Fitting a nanobody to a patch of hydrophobic and acidic residues

How can a binder cover greasy side chains without stranding the charged groups beside them? That is the problem at this site on a dinitrogenase iron-molybdenum cofactor biosynthesis domain-containing protein from Arcticibacter, where isoleucine, valine and methionine lie among aspartate and glutamate. Every structure and binding outcome here comes from computational prediction, not measurement.

Target sequence: MIIGIAIQENVLYSRIHRQFGRCPWFAIYDSSSDELTYVKNAEQDSVKDAGLNVASMLIAEGVTKVVAGRFGILTADYLREQRVQMIIPLKDEMTLEGLLENINPARVSKQKL

Starting nanobody: QVQLQESGGGLVQPGGSLRLSCAASGRGALDRAVGWFRQAPGKGREFVASIRGPGGITDYTDSVKGRFTISRDNAKNTMYLQMNNLKPEDTATYYCARRRLMEPVYPASSYDHWGQGTQVTVSS

In silico complex, binder last:
């Protein structure tokens, strides 16, 4: 399962970004292999359609779930139509690392290594 | 961890057909972009075809468009390359490969898991 996560910084202690299409970075997590990569958001400063363009790109890469503080109305409709789950963290201070541990509890053991 | 194994190569006359298979190990191995490369003696690995995303977005090198078809069967965890109207210039070792997350589709350097290769020889 591949998850796209809007984040403020390309580090594990980063907070989840509030805006899906305007975040500086995405973390792309493959839960089947516990692989993580960071991607700079090329649409962060786009004049138009930032959220739609990001959603299209992530879907093409196999993403089926996305995480951000909020999604624009058109972007949310598109993600829903494409059957991509939108996840909004309950805690404003959720970190990338905390989210990944919720997705894959085995990561707690790996943190000690 | 992810292992890829090709099969289906062989010797075929010009105009013939072959179907290559790439069996993947591990759950979700085909969730990423996967593809086929080929390598003729003395040359680098050349992109042939890829498939990605839930809708099955495909890319082909120009010399194989209309003759080769990439597909996958997620239930069997297997990718295929149907090769029709084969030509002598299609002679190469064919490799299946799995792309790193978010890397470009065409460069071989974007792929981090490779099969062992299967030989395809097109000869009269």
């Amino acid at each position: 399962m591949i998850i796209g996560i809007a984040i403020q910084e390309n580090v594990l202690y980063s907070r989840i970004h509030r805006q899906f299409g305007r975040c500086p970075w995405f973390a792309i997590y493959d839960s089947s292999s516990d692989e993580l990569t960071y991607v700079k958001n090329a649409e962060q400063d786009s004049v138009k359609d930032a959220g739609l363009n990001v959603a299209s790109m992530l879907i093409a890469e196999g993403v089926t779930k996305v995480v951000a503080g909020r999604f624009g109305i058109l972007t949310a409709d598109y993600l829903r139509e494409q059957r991509v789950q939108m996840i909004i963290p309950l805690k404003d201070e959720m970190t990338l690392e905390g989210l990944l541990e919720n997705i894959n509890p085995a990561r707690v053991s790996k943190q000690k290594l | 961890q992810v292992q890829l194994q090709e099969s289906g190569g062989g010797l075929v006359q010009p105009g013939g057909s072959l179907r290559l298979s790439c069996a993947a190990s591990g759950r979700g191995a085909l969730d990423r972009a996967v593809g086929w490369f080929r390598q003729a003696p003395g040359k680098g690995r050349e992109f042939v075809a890829s498939i990605r995303g839930p809708g099955g977005i495909t890319d082909y090198t120009d010399s194989v468009k209309g003759r080769f078809t990439i597909s996958r069967d997620n239930a069997k965890n297997t990718m295929y390359l149907q090769m029709n109207n084969l030509k002598p210039e299609d002679t190469a070792t064919y490799y299946c490969a799995r792309r790193r997350l978010m890397e470009p589709v065409y460069p071989a350097s974007s792929y981090d898991h490779w099969g062992q290769g299967t030989q395809v020889t097109v000869s009269s």

Numbering runs sequentially along each chain, with no antibody scheme. Each trial edits the parent sequence, the best nanobody so far, in its binding loops, CDR1 to CDR3.

Problem 1. The model cannot confidently place the starting nanobody, so its contacts are unknown. What follows from R32Q in CDR1 with M102F in CDR3?

Solution. The variant is less likely to bind, by the model, and is dropped. It also lacks a reliable placement, so no contacts explain the result.

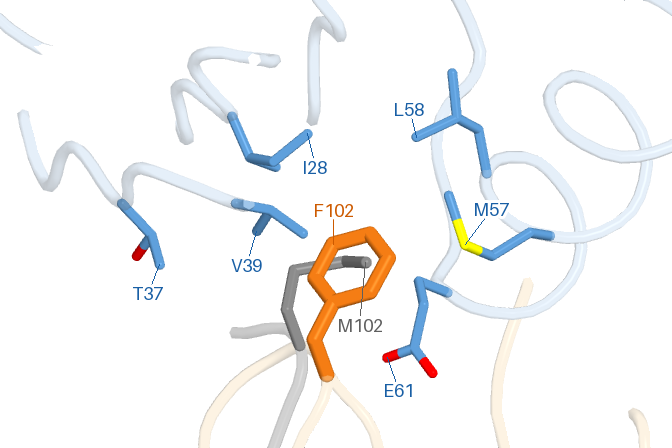
M102F near target I28, V39 and M57, with the old side chain gray, the new one orange and target residues blue. Dashes in these pictures mark polar contacts in a single prediction; the text counts only contacts that most of the models share.

Problem 2. Still without known contacts, what do G53Q in CDR2 and R99Y in CDR3 do?

Solution. Predicted binding becomes less likely, and the parent sequence stays. Placement remains uncertain, and neither edit can be singled out.

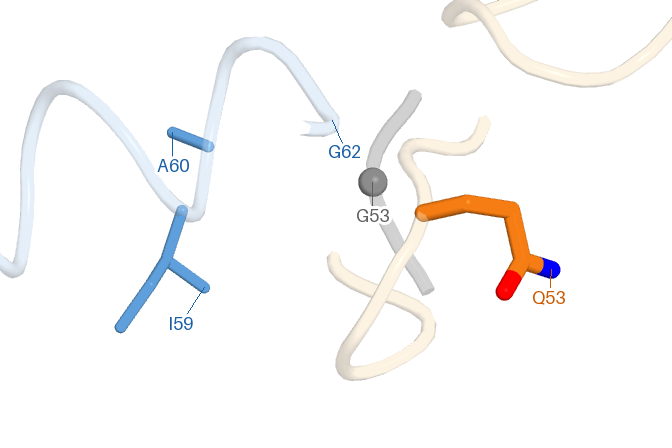
G53Q beside target I59, A60 and G62.

Problem 3. R32Y alone trades a positive charge, with no known partner, for an aromatic ring. How does it fare?

Solution. The model finds it less likely to bind and offers no dependable structure to say why. R32 stays.

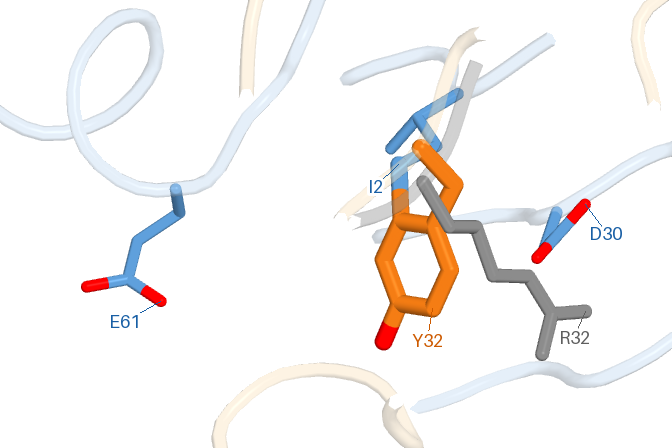
R32Y near target I2, D30 and E61, with the old binder laid onto the new pose.

Problem 4. P54S replaces a CDR2 proline, whose contacts are likewise unknown, with a small polar residue. What happens?

Solution. Binding is more likely, by the model, and the edit is kept. The nanobody now has a defined position, with S54 grazing target I59. So light a contact suggests that the benefit lies in freeing the backbone.

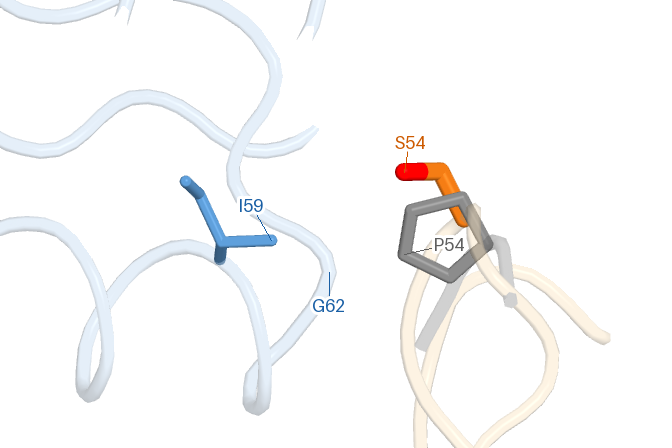
P54S beside target I59 and G62.

Problem 5. Binder G53 brushes target I59, A60 and G62, at the end of a helix. What does G53R do there?

Solution. It makes the nanobody far less likely to bind, by the model, and is discarded. The defined placement is lost, perhaps because a long side chain fits poorly against the helix end.

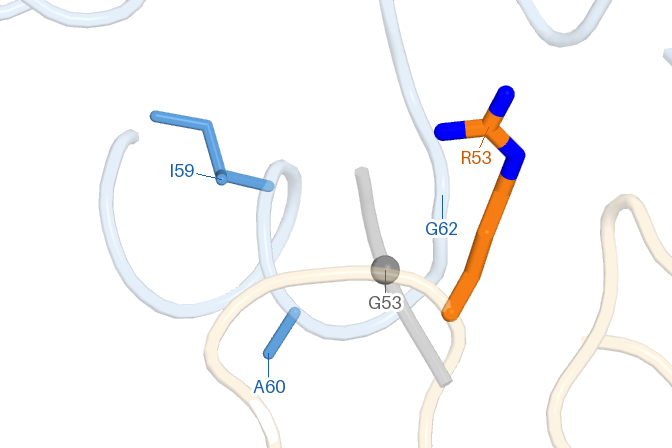
G53R beside target I59, A60 and G62.

Problem 6. Binder D31 rests on target I2, and binder D112 sits near the like charge of target E35. Binder M102 lies against target I28, T37, V39, M57 and E61, with a backbone hydrogen bond to that glutamate. What comes of D31L, M102N and D112A together?

Solution. Modelled binding is far less likely, so none is kept. No reliable complex emerges. Polar asparagine on a largely hydrophobic patch may outweigh any relief of charge repulsion, though the edits are not separated.

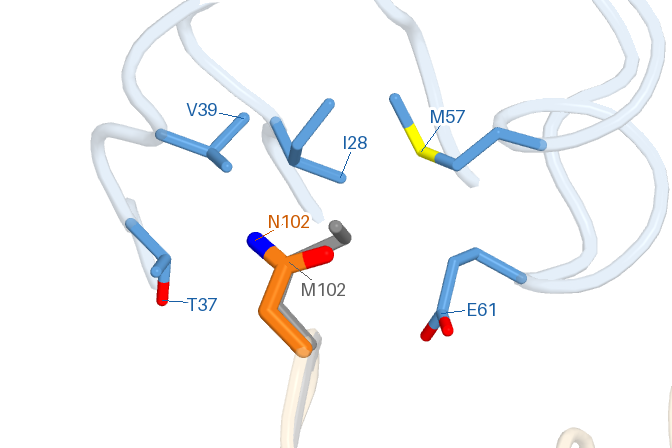
M102N near target I28, V39 and M57, with the variant laid onto the earlier design's pose.

Problem 7. Binder G53 still skims target I59, A60 and G62. How does G53P compare?

Solution. This variant is more likely to bind, by the model, and becomes the parent sequence. P53 nestles against target E61 and G62. Binder R52 gains contact with target A60 and a salt bridge to target E61, while binder R32 gains a hydrogen bond to target S33. In exchange, binder D31 and I57 lose their packing against target I2 and A60 respectively, and binder M102 loses its backbone hydrogen bond. Compact, rigid proline may set the loop in a shape that suits the helix end.

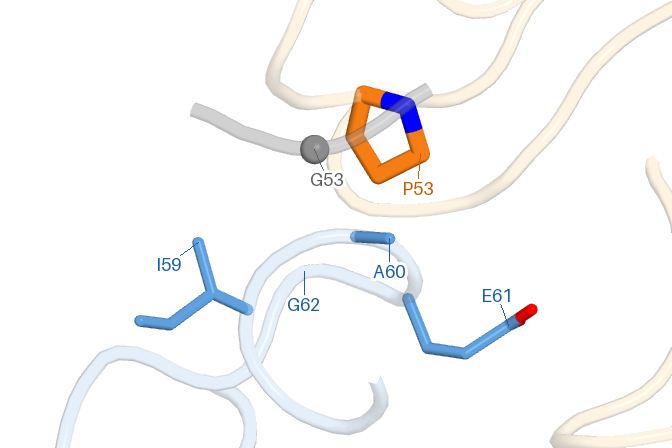
G53P beside target A60, E61 and G62.

Problem 8. Binder R52 meets target A60 and E61, binder S54 leans on target I59, and binder L101 in CDR3 covers target I2, I28 and T37. What is the effect of R52Q, S54N and L101G?

Solution. The model rates binding far less likely, and the edits are dropped. It can no longer place the nanobody with confidence. Removing either a salt bridge or a hydrophobic anchor could be responsible, and S54N may contribute.

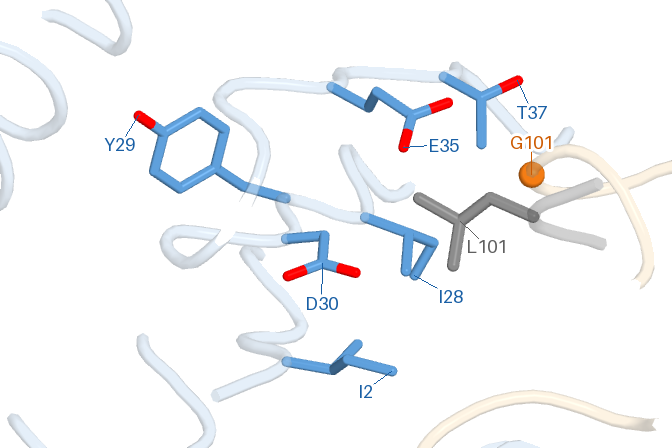
L101G near target I2, I28 and T37, with the variant laid onto the earlier design's pose.

Problem 9. In CDR1, L30 has no lasting target contact, and D31 only grazes target M1, I2, E61 and G62. What do L30F and D31I bring?

Solution. The pair is far more likely to bind, by the model, and both edits carry forward. I31 settles against target M1 and I2, while F30 finds no steady partner. Isoleucine plausibly suits those nonpolar neighbors better than aspartate, but an indirect contribution from F30 cannot be excluded.

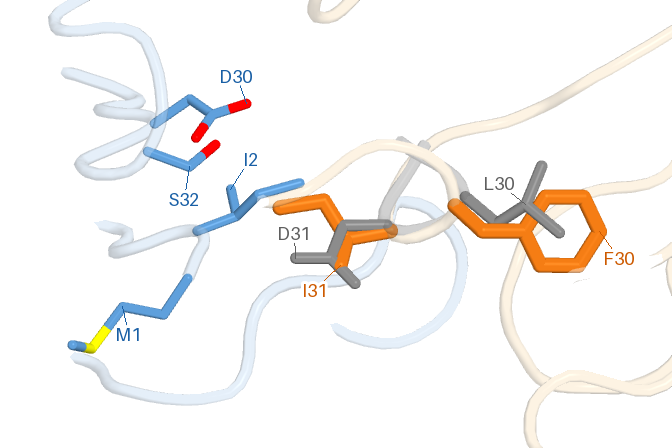
D31I and L30F with target M1, I2, D30 and S32.

Problem 10. In CDR1, R27 lies against target S32, while binder A33 and E103 make no consistent target contact. How do R27P, A33G and E103Q fare?

Solution. Binding becomes more likely in the model, and all three join the parent sequence. P27 only brushes target S32, G33 and Q103 have no steady partners, and binder P53 loses packing against target A60. These contacts do not explain the gain.

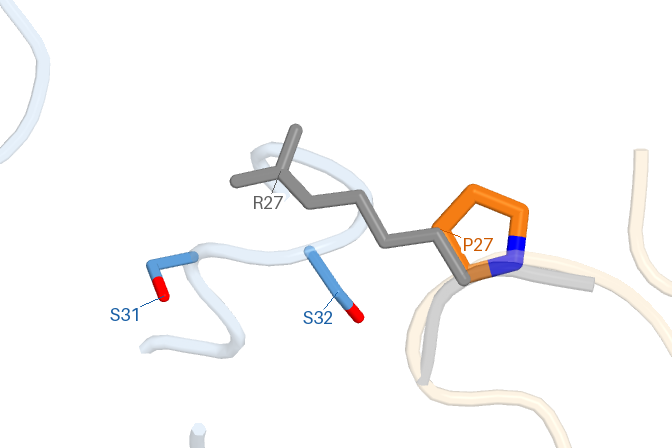
R27P beside target S31 and S32.

Problem 11. Binder L101 now sits on target strand residues I2, I28, D30, E35 and T37. What does L101F do?

Solution. By the model, the variant is far less likely to bind, so leucine stays. The placement becomes uncertain, suggesting that a broad, rigid ring cannot fit where leucine does.

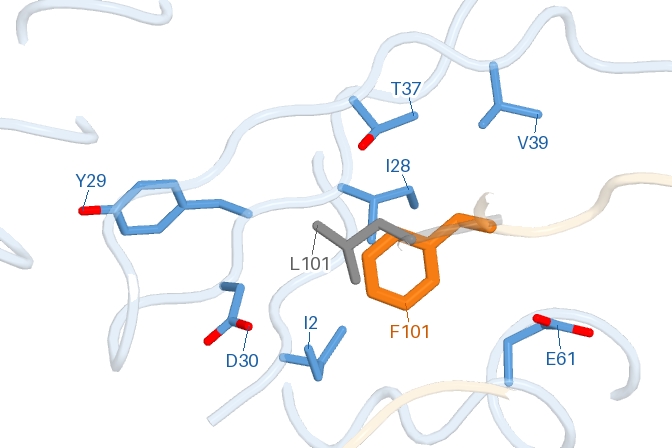
L101F among target I2, I28, D30 and T37.

Problem 12. Binder P53 presses against target E61 and G62. What follows from P53Q?

Solution. Predicted binding is far less likely, and proline remains. Q53 touches target G62 and forms a backbone-to-backbone hydrogen bond with target A60, but no longer rests on target E61. The new bond apparently cannot replace proline's compact fit and rigidity.

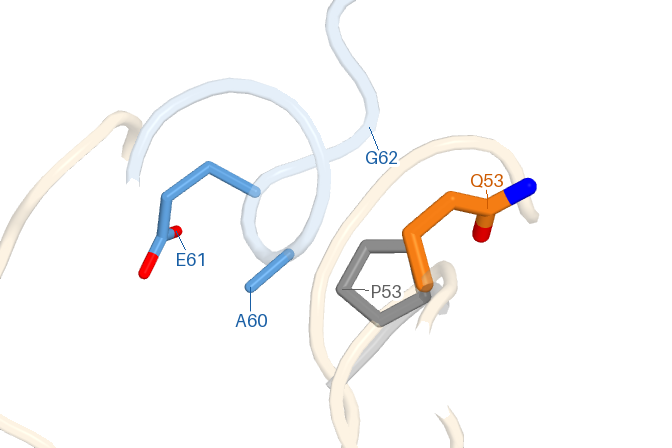
P53Q beside target A60, E61 and G62.

Problem 13. Binder M102 spans target I28, T37 and V39 on the strands and M57 and E61 on the helix. How does M102Y compare?

Solution. The model judges it far less likely to bind, and it is set aside. Y102 still meets target I28, V39 and E61 but loses T37 and M57. Flexible, nonpolar methionine probably follows this surface better than a flat ring.

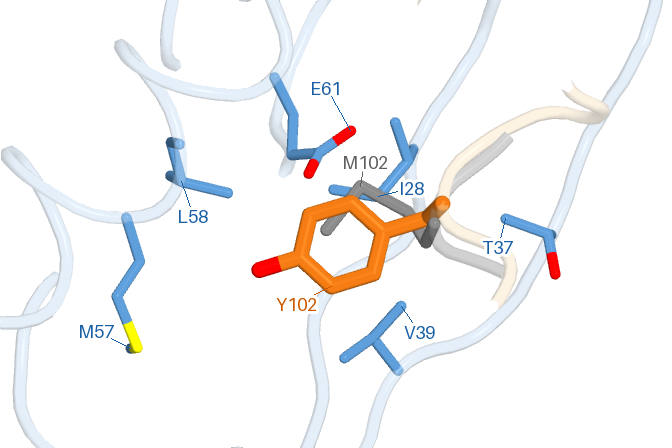
M102Y among target I28, T37, V39, M57 and E61.

Problem 14. Binder R32 forms salt bridges with target D30 and E35 and a hydrogen bond with target S33. What happens with R32K?

Solution. Lysine leaves the nanobody far less likely to bind, by the model, and arginine is retained. K32 keeps the salt bridges and lies against target D30, but the hydrogen bond disappears. Binder R52 also loses its packing with target A60, as do binder L101 and M102 with target T37. Arginine's broad hydrogen-bonding head may help align the whole interface.

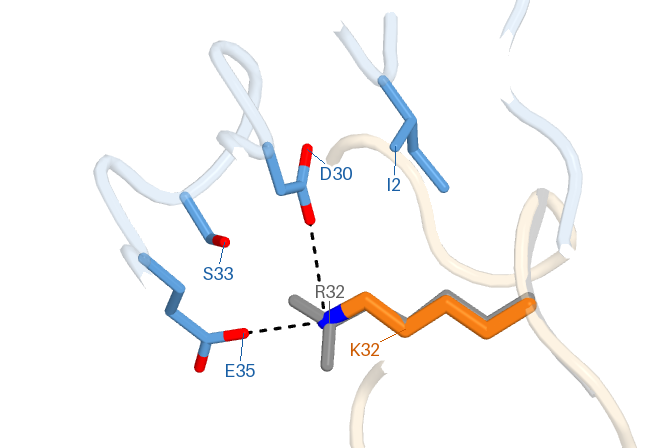
R32K near target D30, S33 and E35.

Problem 15. G28 in CDR1 lightly touches target S32. What does G28T change?

Solution. Binding is far less likely in the model, so glycine stays. T28 still grazes target S32, but binder R32 loses its hydrogen bond to target S33. Branched threonine may disfavor a loop shape that glycine allows.

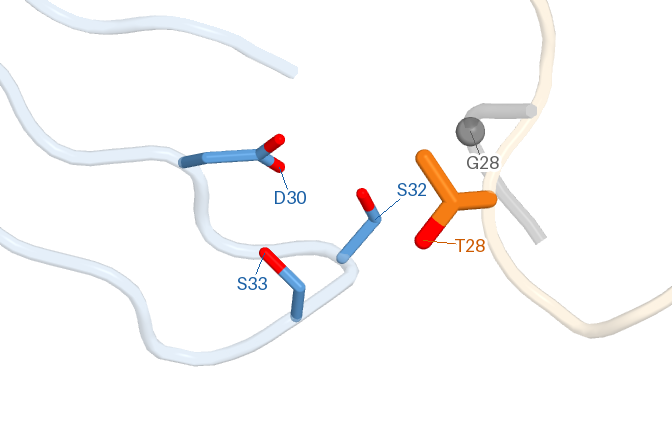
G28T near target D30, S32 and S33.

Problem 16. Binder P27 also skims target S32. What is the effect of P27A?

Solution. The variant is about as likely to bind, by the model, and the parent sequence is unchanged. A27 makes the same faint contact, suggesting that the proline ring matters little here.

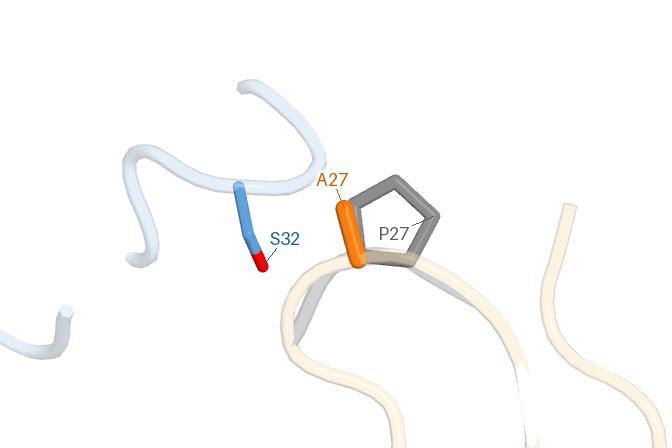
P27A beside target S32.

The best design is the one from trial 10, carrying R27P, L30F, D31I, A33G, G53P, P54S and E103Q. By the model, it is far more likely to bind than the starting nanobody, and its interface is confidently predicted.

Final sequence: QVQLQESGGGLVQPGGSLRLSCAASGPGAFIRGVGWFRQAPGKGREFVASIRPSGGITDYTDSVKGRFTISRDNAKNTMYLQMNNLKPEDTATYYCARRRLMQPVYPASSYDHWGQGTQVTVSS

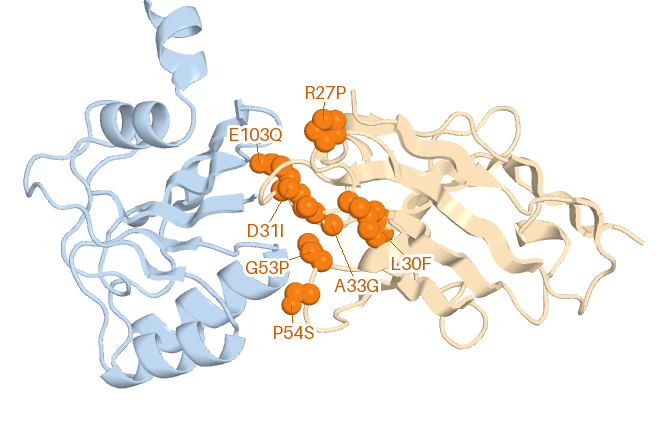
The whole final complex, with the target pale blue, the binder pale orange and side chains that differ from the start as orange spheres.

The predictions favor a binder that combines fitted hydrophobic side chains with arginines for the neighboring acids. Binder I31 covers target M1 and I2, L101 sits on the target's strands, and M102 reaches from those strands to the helix. Binder R32 pairs with target D30 and E35, binder R98 with target E35, and binder R52 and R99 with target E61, although only R32 among these arginines is tested alone. In the binder's loops, the predictions prefer glycine at 28, proline at 53 and serine over proline at 54. They disfavor aromatic rings at 101 and 102, long side chains at 53, and lysine or tyrosine in place of arginine at 32.